Fitting an antibody Fv to a cupin domain

A histidine sits at the end of a helix, its ring able both to pack and to form hydrogen bonds. With nearby phenylalanines and a strand near the C-terminus, it makes up the site on our target, a cupin type-2 domain-containing protein from Actinomycetota. Nothing here is measured in a lab: every structure and every effect is computed.

Target sequence: MTDSGPWTVRNLREIDDAAAGHGFGEIQEARFASKELEATRTGLSLQRIKPDRSSAFAHRHREAEEIYVVLSGSGHAHLDGETIELRPLDALRVAPAVVRSFAAGPDGLELLALGAAHPGDAELIPPAG

Starting Fv: VH: EVKLLESGPGLVAPSESLSITCTISGFKVTHYAISWIRQPPGKGLEWLGVIEDNGDTTFNSLFKSRLSITRDNSKSQVFLEMDSLQTDDTAMYYCAKEEPFLPLAYWGQGTSVTVSS VL: EIVMTQSPKFMSTSIGDRVNITCKATQNVNIQVTWYQQKPGQSPQALIFLASYRSTGVPARFTGSGSGTDFTLTINNVKSEDLADYFCLQGKSKERTFGSGTKLEIK

Backbone model:
Amino acid sequence: MTDSGPWTVRNLREIDDAAAGHGFGEIQEARFASKELEATRTGLSLQRIKPDRSSAFAHRHREAEEIYVVLSGSGHAHLDGETIELRPLDALRVAPAVVRSFAAGPDGLELLALGAAHPGDAELIPPAG
Amino acid sequence: EVKLLESGPGLVAPSESLSITCTISGFKVTHYAISWIRQPPGKGLEWLGVIEDNGDTTFNSLFKSRLSITRDNSKSQVFLEMDSLQTDDTAMYYCAKEEPFLPLAYWGQGTSVTVSS
Amino acid sequence: EIVMTQSPKFMSTSIGDRVNITCKATQNVNIQVTWYQQKPGQSPQALIFLASYRSTGVPARFTGSGSGTDFTLTINNVKSEDLADYFCLQGKSKERTFGSGTKLEIK
């Protein structure tokens, strides 16, 4: 018997910030929601790049397509060397192999990241210059 | 407060099996992967295997045939079992918590296992 | 299996020196290398993660560098409390592998 019933409700801002206390909390926040929601097939996180900062690392996936939804702020995505400007409620689909990172404008950049759950799927890469 | 505590038999006779319990507090065992590591006296660290948050396991290929990792979510416990022990399996055995960016972020204090007649 | 070749195995140094410990991976591990310090009688503790980020509470004299296959832990201005064994770990593959370790002694 699992702890989950057929639904779970959590407030994403109440999930602990995984970047806090790890030396790059001055750059970004990362709240990984899938575990708190007891999701087994869907990945979900709330990401925030702090004002005028860039992602601590870039990444790509072996399997998962990811969708990012801008909740607030402004900035841009770096996608395999291309730069895409982002504004609230932009939705960005990224194929698995695309190397992606984000940079925030003066108000920061807050994103949802969603994708199919694939354990160990991410490759963490030096950030684009 | 994150805490991991290993408990094991201390002394095991050759050819017998080892069972070690990692008791966890300060986080839900189903939210994070737990790895097992050992350190023979005076030697380096050997990663043994991991149980992922979803229950999937991966083992060091050198030990794979002798290892089993399981857990009891309601008791917040992870179990390492190793078969067919020999004297060179004498080591300090650790469990450790994985975090999204930091493998083996928190370690237990370890439990000493001696394989001797 | 990804093998991490760590060197040196043993190093004796003086307080105030600069020390470099290296790890070479047999395959590209991107930045997924973590360095651990194990003081005598203690469990290992993380120093550097993602090749170059200091874990909380780690003094600034510890720095990490590298990506791909070649990685370095640098200890600047060595202090007596740095007497320890040091290990690298690659976390790119599901099967984690440690370097063989470096014993650092202070003259």

Binder residues are marked VH or VL, and unmarked residues belong to the target. Numbering runs sequentially along each chain and follows no antibody scheme. The starting Fv is our first working design.

1. What happens with VL Asn30→Lys + VL Gln32→Ile + VL Arg54→Leu? Prediction: the mutant strongly destabilizes the complex. In CDR-L1, VL Asn30 rests on Ile125, while VL Gln32 lies against Leu124 and hydrogen-bonds to its backbone. VL Arg54, in CDR-L2, only grazes His22 and Gly23. The mutant cannot be placed reliably, so we have no new contacts to read. An isoleucine side chain cannot make the glutamine's hydrogen bond, which may matter, but any of the changes could be responsible. We keep the starting Fv.

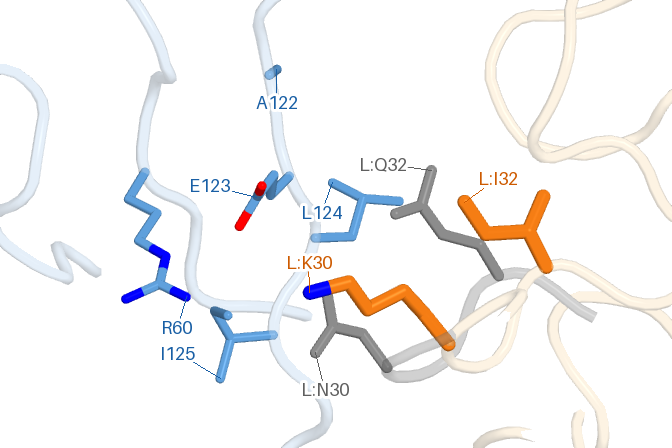
VL Asn30→Lys and VL Gln32→Ile near Glu123, Leu124 and Ile125, with old side chains gray, new ones orange and target residues blue. Each close-up shows one of several predicted models, with close polar atoms joined by dashes; the description keeps to bonds found in a majority of the models.

2. How does CDR-H3 take two conservative changes, VH Glu99→Asp + VH Leu102→Ile? Prediction: together they stabilize the complex, and the mutant becomes the working design. Both old side chains lean on His22, and VH Glu99 also hydrogen-bonds to it. The shorter VH Asp99 has no lasting contact, and VH Ile102 just brushes the ring, so the local contacts do not explain the gain. Elsewhere, VH Pro100 meets Ala18 and VL Arg54 forms a backbone hydrogen bond with Gly23, while VH Asp53 eases off Lys35 and VL Leu50 leaves Phe24. Perhaps the loops settle into a better seat.

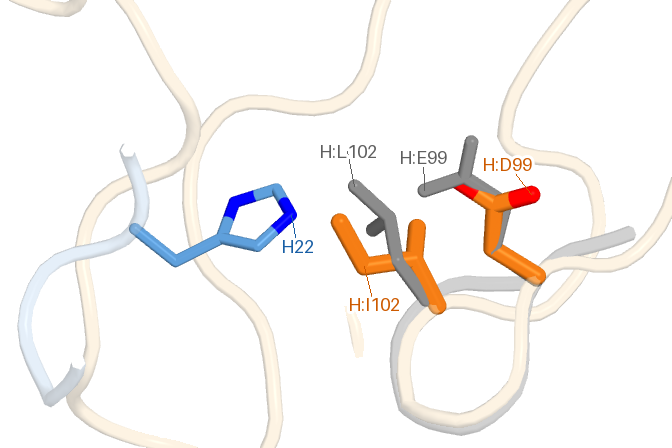
VH Glu99→Asp and VH Leu102→Ile beside His22.

3. What if one side chain grows and another disappears, in VH Glu52→Trp + VL Asn30→Gly? Prediction: the complex is destabilized. VH position 52, in CDR-H2, makes no persistent contact with either side chain. VL Asn30 lies against Leu124 and Ile125, whereas glycine only skims Leu124. Yet VL Ile31 gains a backbone hydrogen bond with Leu124 and VL Ser67 reaches Pro126, so the contacts give no clear reason for the setback. The mutant is set aside.

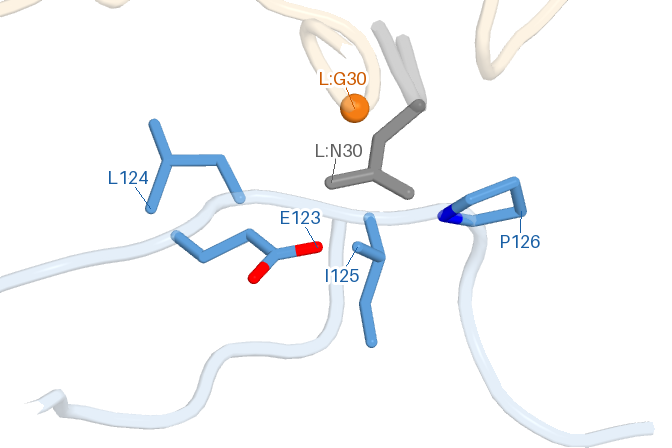
VL Asn30→Gly beside the target stretch from Glu123 to Pro126.

4. What do you expect from VH Asp53→Thr + VL Phe49→His? Prediction: stability is about the same, and the working design stands. VL Phe49, a framework residue, touches His22 and Phe24. Histidine stays against His22 and hydrogen-bonds to its backbone, but gives up Phe24. VH position 53 remains at the fringe, near Pro119. Other contacts shift too: VH His31 trades a hydrogen bond with Lys35 for one with Glu38, VH Pro100 gains a backbone bond to His22, and VL Arg54 loses its bond with Gly23. The gains and losses may simply cancel.

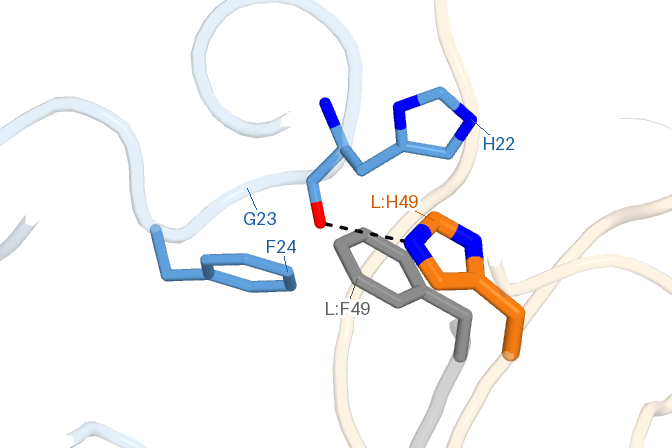
VL Phe49→His with His22, Gly23 and Phe24.

5. How about VH Asp53→Gln + VH Phe101→Glu? Prediction: this pair greatly destabilizes the complex and is dropped. VH Phe101, in CDR-H3, nestles among Phe24, Ala30, Phe32 and Phe57, while VH Asp53 hardly reaches Lys35 and Pro119. No trustworthy arrangement emerges for the mutant. The likelier cause is the glutamate, since a carboxylate would have to shed its water to enter a nonpolar pocket, although the two changes are not tested apart.

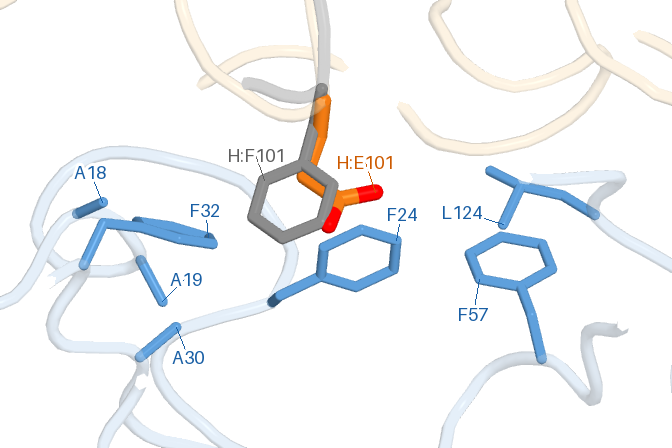
VH Phe101→Glu among Phe24, Ala30, Phe32 and Phe57.

6. Which way does VL Gln32→Asn + VL Phe49→Leu + VL Tyr53→Trp go? Prediction: it destabilizes the complex. VL Asn32 keeps the hydrogen bond to the Leu124 backbone but no longer packs against that residue. VL Leu49 retains His22 and Phe24 as neighbours. In CDR-L2, VL Trp53 keeps the tyrosine's contacts with Phe24 and Ala56 and spreads onto Gly23 and Ile27, but loses the hydrogen bond to the Ala56 backbone. The broader ring apparently does not repay what the set gives up, and none of these changes is kept.

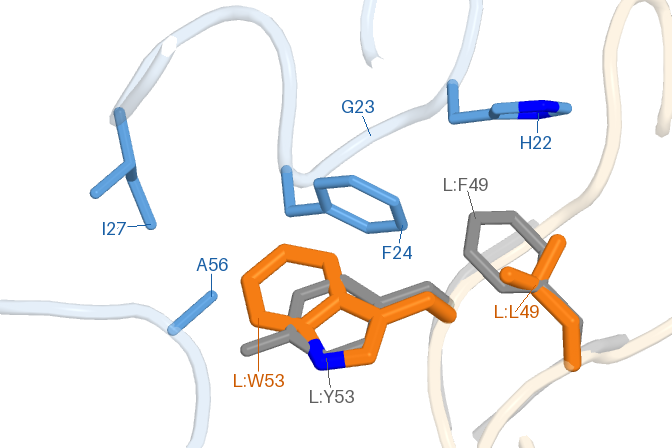
VL Tyr53→Trp and VL Phe49→Leu with His22, Phe24, Ile27 and Ala56.

7. What follows from VH Phe101→Met + VL Lys94→Ala? Prediction: a destabilized complex, so we stay with the working design. Methionine still touches Phe24 but turns toward Ala18 and Ala19, leaving Ala30, Phe32 and Phe57, and VH Pro100 loses Ala18. In CDR-L3, VL Lys94 has only a glancing contact with Pro119, which alanine lacks. A reasonable reading is that a flexible, nonpolar chain fits among aromatic rings less well than another flat ring does.

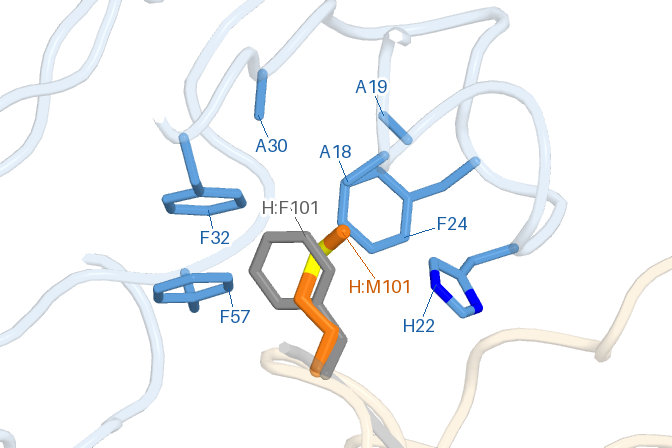
VH Phe101→Met with Ala18, Ala19, Phe24, Phe32 and Phe57.

8. And VH Phe101→Trp + VL Tyr53→His + VL Thr56→Pro? Prediction: the three destabilize the complex and are not carried forward. VH Trp101 keeps the phenylalanine's partners and adds Ala18 and Ala19, but its neighbour VH Pro100 comes off Phe32. VL His53 holds Phe24 while losing both the packing and the hydrogen bond at Ala56. VL Pro56, with no hydrogen to donate, cannot replace the threonine's bond to the Gly21 backbone. VL Leu50 regains Phe24, but VL Arg54 loses its bond with Gly23. The cost could lie in these CDR-L2 hydrogen bonds as easily as in the larger ring.

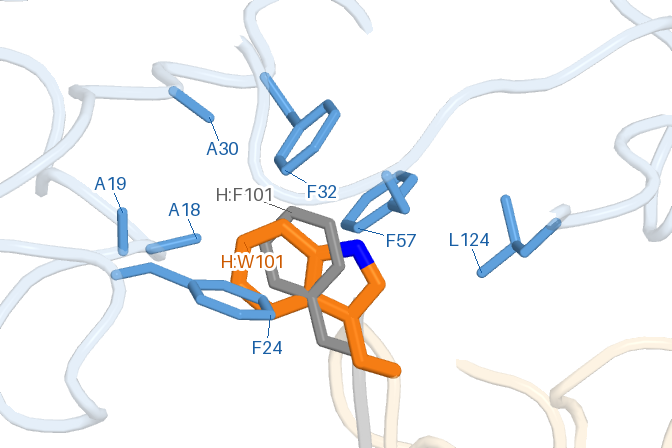
VH Phe101→Trp with Ala18, Ala19, Phe24, Ala30, Phe32 and Phe57.

9. What comes of VH Glu52→Trp + VL Val29→Ala + VL Phe49→His? Prediction: the combination stabilizes the complex, and we adopt it as the working design. VH Trp52 now lies on Pro119, a familiar pairing of an aromatic face with a proline ring, where glutamate has no settled partner. VL His49 again exchanges Phe24 for a hydrogen bond to the His22 backbone, and VL position 29 stays off the target. VH Pro100 and VH Phe101 also engage His22, and VH His31 bonds to Glu38, though VL Arg54 loses its bond with Gly23. The tryptophan and the histidine each appear in an earlier mutant that brings no gain, so the benefit seems to depend on the accompanying changes.

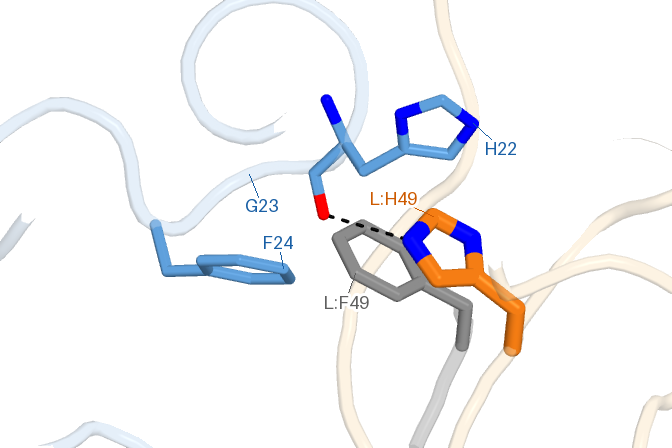
VL Phe49→His next to His22, Gly23 and Phe24.

10. Where does VH Asp53→Thr + VH Phe101→Arg lead? Prediction: the complex is severely destabilized, and the working design is unchanged. VH Phe101 is by now surrounded by Ala18, His22, Phe24, Phe32 and Phe57, while VH Asp53 is still peripheral. The mutant has no dependable docked structure. Since the same threonine is tolerated in mutant 4, suspicion falls on the arginine. Taken with mutant 5, this suggests that the pocket accepts neither sign of charge.

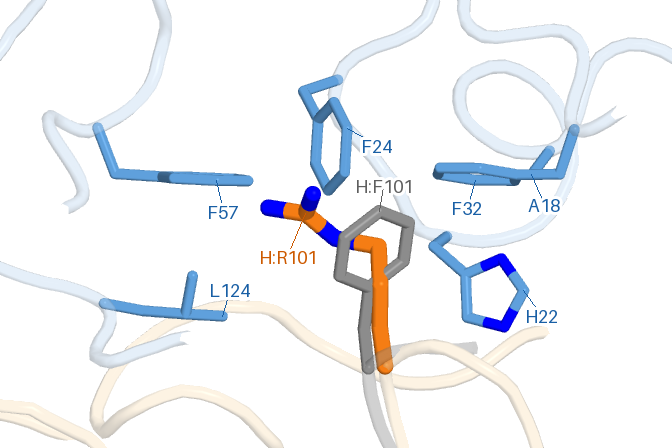
VH Phe101→Arg, laid onto the working design's pose, with His22, Phe24, Phe32 and Phe57.

11. What would you say to VH Lys28→Phe + VH Asp99→Tyr + VL Tyr53→Asn? Prediction: it destabilizes the complex by a wide margin and is discarded. VH Lys28, in CDR-H1, forms a salt bridge with Glu38, VH Asp99 sits at the edge of His22, and VL Tyr53 covers Gly23 and Phe24. With the mutant's placement uncertain, we can only reason from chemistry. Phenylalanine cannot form the salt bridge, tyrosine may crowd His22, and asparagine offers Phe24 much less surface.

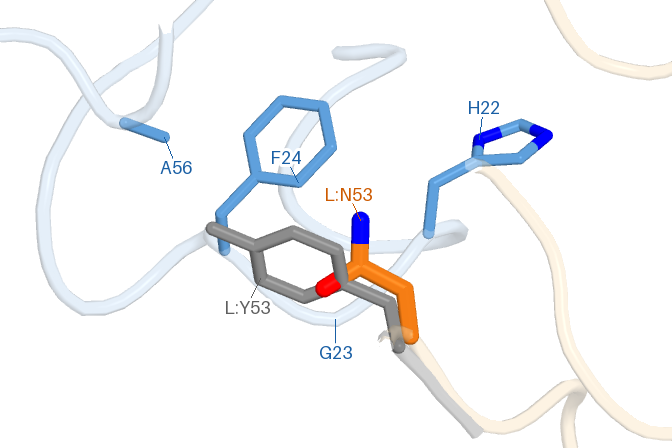
VL Tyr53→Asn, superimposed on the working design's pose, near Gly23, Phe24 and Ala56.

12. How does VH His31→Lys + VL Asn30→Gln + VL Leu50→Arg fare? Prediction: the set sharply destabilizes the complex, so we leave it behind. VH His31 rests against Lys35 and hydrogen-bonds to Glu38. VL Asn30 touches Leu124 and Ile125, and VL Leu50 touches Phe57 and Leu124. The new contacts are too uncertain to describe. Plausibly, VH Lys31 is repelled by Lys35, or VL Arg50 brings charge onto a nonpolar patch.

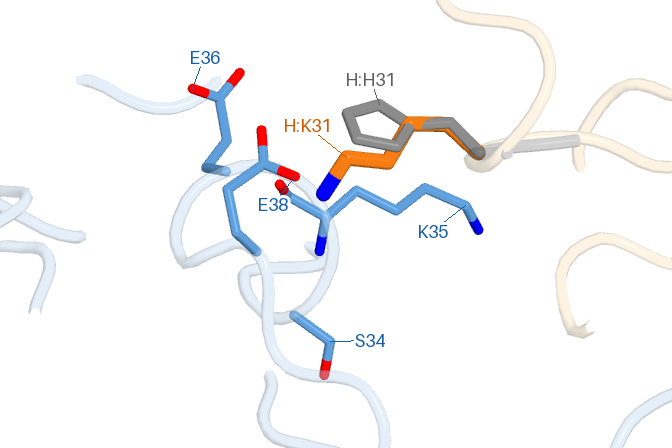
VH His31→Lys, placed on the working design's pose, beside Lys35, Glu36 and Glu38.

13. What about VH Pro100→Glu + VL Asn30→Gly? Prediction: these changes stabilize the complex, giving a new working design. VH Glu100 keeps the proline's contacts with Ala18 and Phe32, though not its backbone hydrogen bond to His22. Next door, VH Asp99 now packs against His22 and hydrogen-bonds to it. VL Gly30 retains only faint contact with Leu124, Ile125 and Pro126, and VL Leu50 loses Leu124. Removing the proline may free CDR-H3 to bring the aspartate to the histidine, but neither change is tested alone, and the same glycine is part of the unfavourable mutant 3.

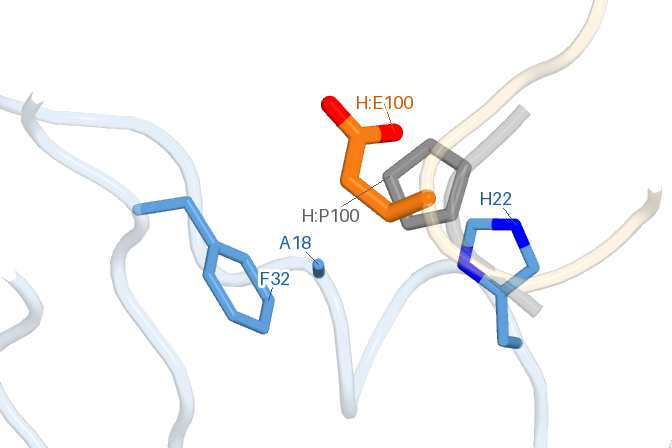
VH Pro100→Glu with Ala18, His22 and Phe32.

14. What is the effect of VH Trp52→His + VL Ile31→Asn? Prediction: the mutant strongly destabilizes the complex and is not kept. VL Ile31 packs against Phe57, Leu124, Ile125 and Pro126, and its backbone pairs with that of Leu124. Asparagine stays by Ile125 and Pro126 and bonds to the Ile125 backbone, but lets go of Phe57 and Leu124. VH His52 keeps Pro119 and loses Gly120. Hydrogen bonds from VL Gln32 to Ala122 and from VL Lys94 to Pro119 also vanish. The hold on the C-terminal stretch appears to loosen more than new CDR-L2 bonds to Ala56 and Gly21 can offset.

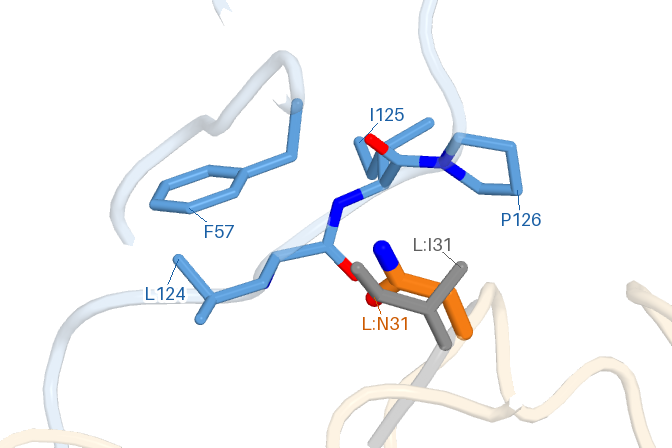
VL Ile31→Asn with Phe57, Leu124, Ile125 and Pro126.

15. What does VH Trp52→Thr + VL Lys92→Glu do? Prediction: it destabilizes the complex, and the working design stays. The small threonine loses the tryptophan's contacts with Pro119 and Gly120. In CDR-L3, VL Glu92 preserves a backbone hydrogen bond to Arg62 and adds a salt bridge with it, but puts negative charge beside Glu123, against which the lysine packs. VL Gln32 and VL Lys94 lose their bonds to Leu124 and Pro119 respectively, while VL Tyr53 regains its bond to Ala56. Repulsion and lost packing probably outweigh the new salt bridge.

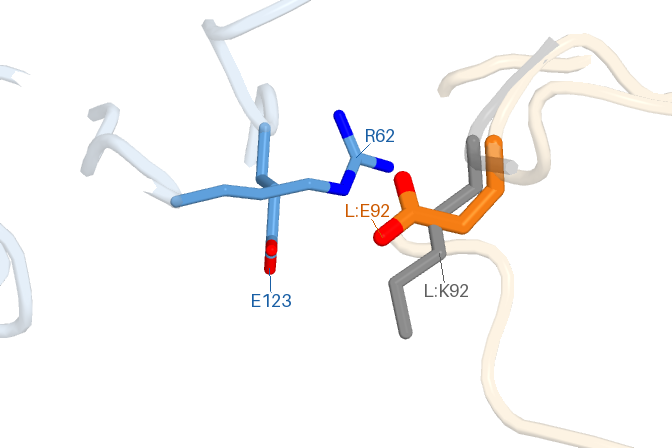
VL Lys92→Glu with Arg62 and Glu123.

The best design overall is mutant 13, predicted to form a far more stable complex than the starting Fv. It carries VH Glu52→Trp + VH Glu99→Asp + VH Pro100→Glu + VH Leu102→Ile + VL Val29→Ala + VL Asn30→Gly + VL Phe49→His.

Final Fv: VH: EVKLLESGPGLVAPSESLSITCTISGFKVTHYAISWIRQPPGKGLEWLGVIWDNGDTTFNSLFKSRLSITRDNSKSQVFLEMDSLQTDDTAMYYCAKEDEFIPLAYWGQGTSVTVSS VL: EIVMTQSPKFMSTSIGDRVNITCKATQNAGIQVTWYQQKPGQSPQALIHLASYRSTGVPARFTGSGSGTDFTLTINNVKSEDLADYFCLQGKSKERTFGSGTKLEIK

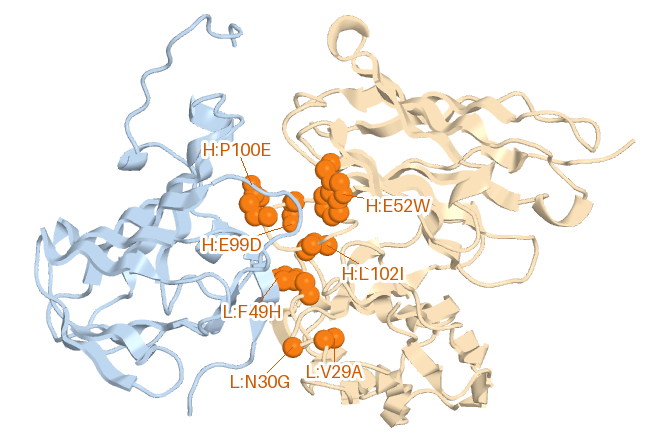
The whole final complex, with the target pale blue, the binder pale orange and the side chains that differ from the start as orange spheres.

So what does this target want from a binder? At the centre, the predictions favor phenylalanine at VH 101, set among Phe24, Phe32 and Phe57. Along the C-terminal stretch, they favor a nonpolar side chain at VL 31, a glutamine at VL 32 that reaches the target backbone, and a broad aromatic ring at VH 52 over Pro119. Around His22, the preferred combination has VH Asp99 and VL His49 as hydrogen-bonding partners, with VH Glu100 and VH Ile102 packing close by. It also keeps VL Tyr53 on Phe24, VL Leu50 on Phe57, VL Lys92 by Glu123, and VH Lys28 and VH His31 facing Glu38.

The predictions argue against charge at VH 101 or VL 50, a small polar residue at VL 31, like charges next to Lys35 or Glu123, and giving up hydrogen bonds to the target backbone for extra bulk. Because every mutant combines changes, each of these preferences is an inference that may depend on the surrounding residues.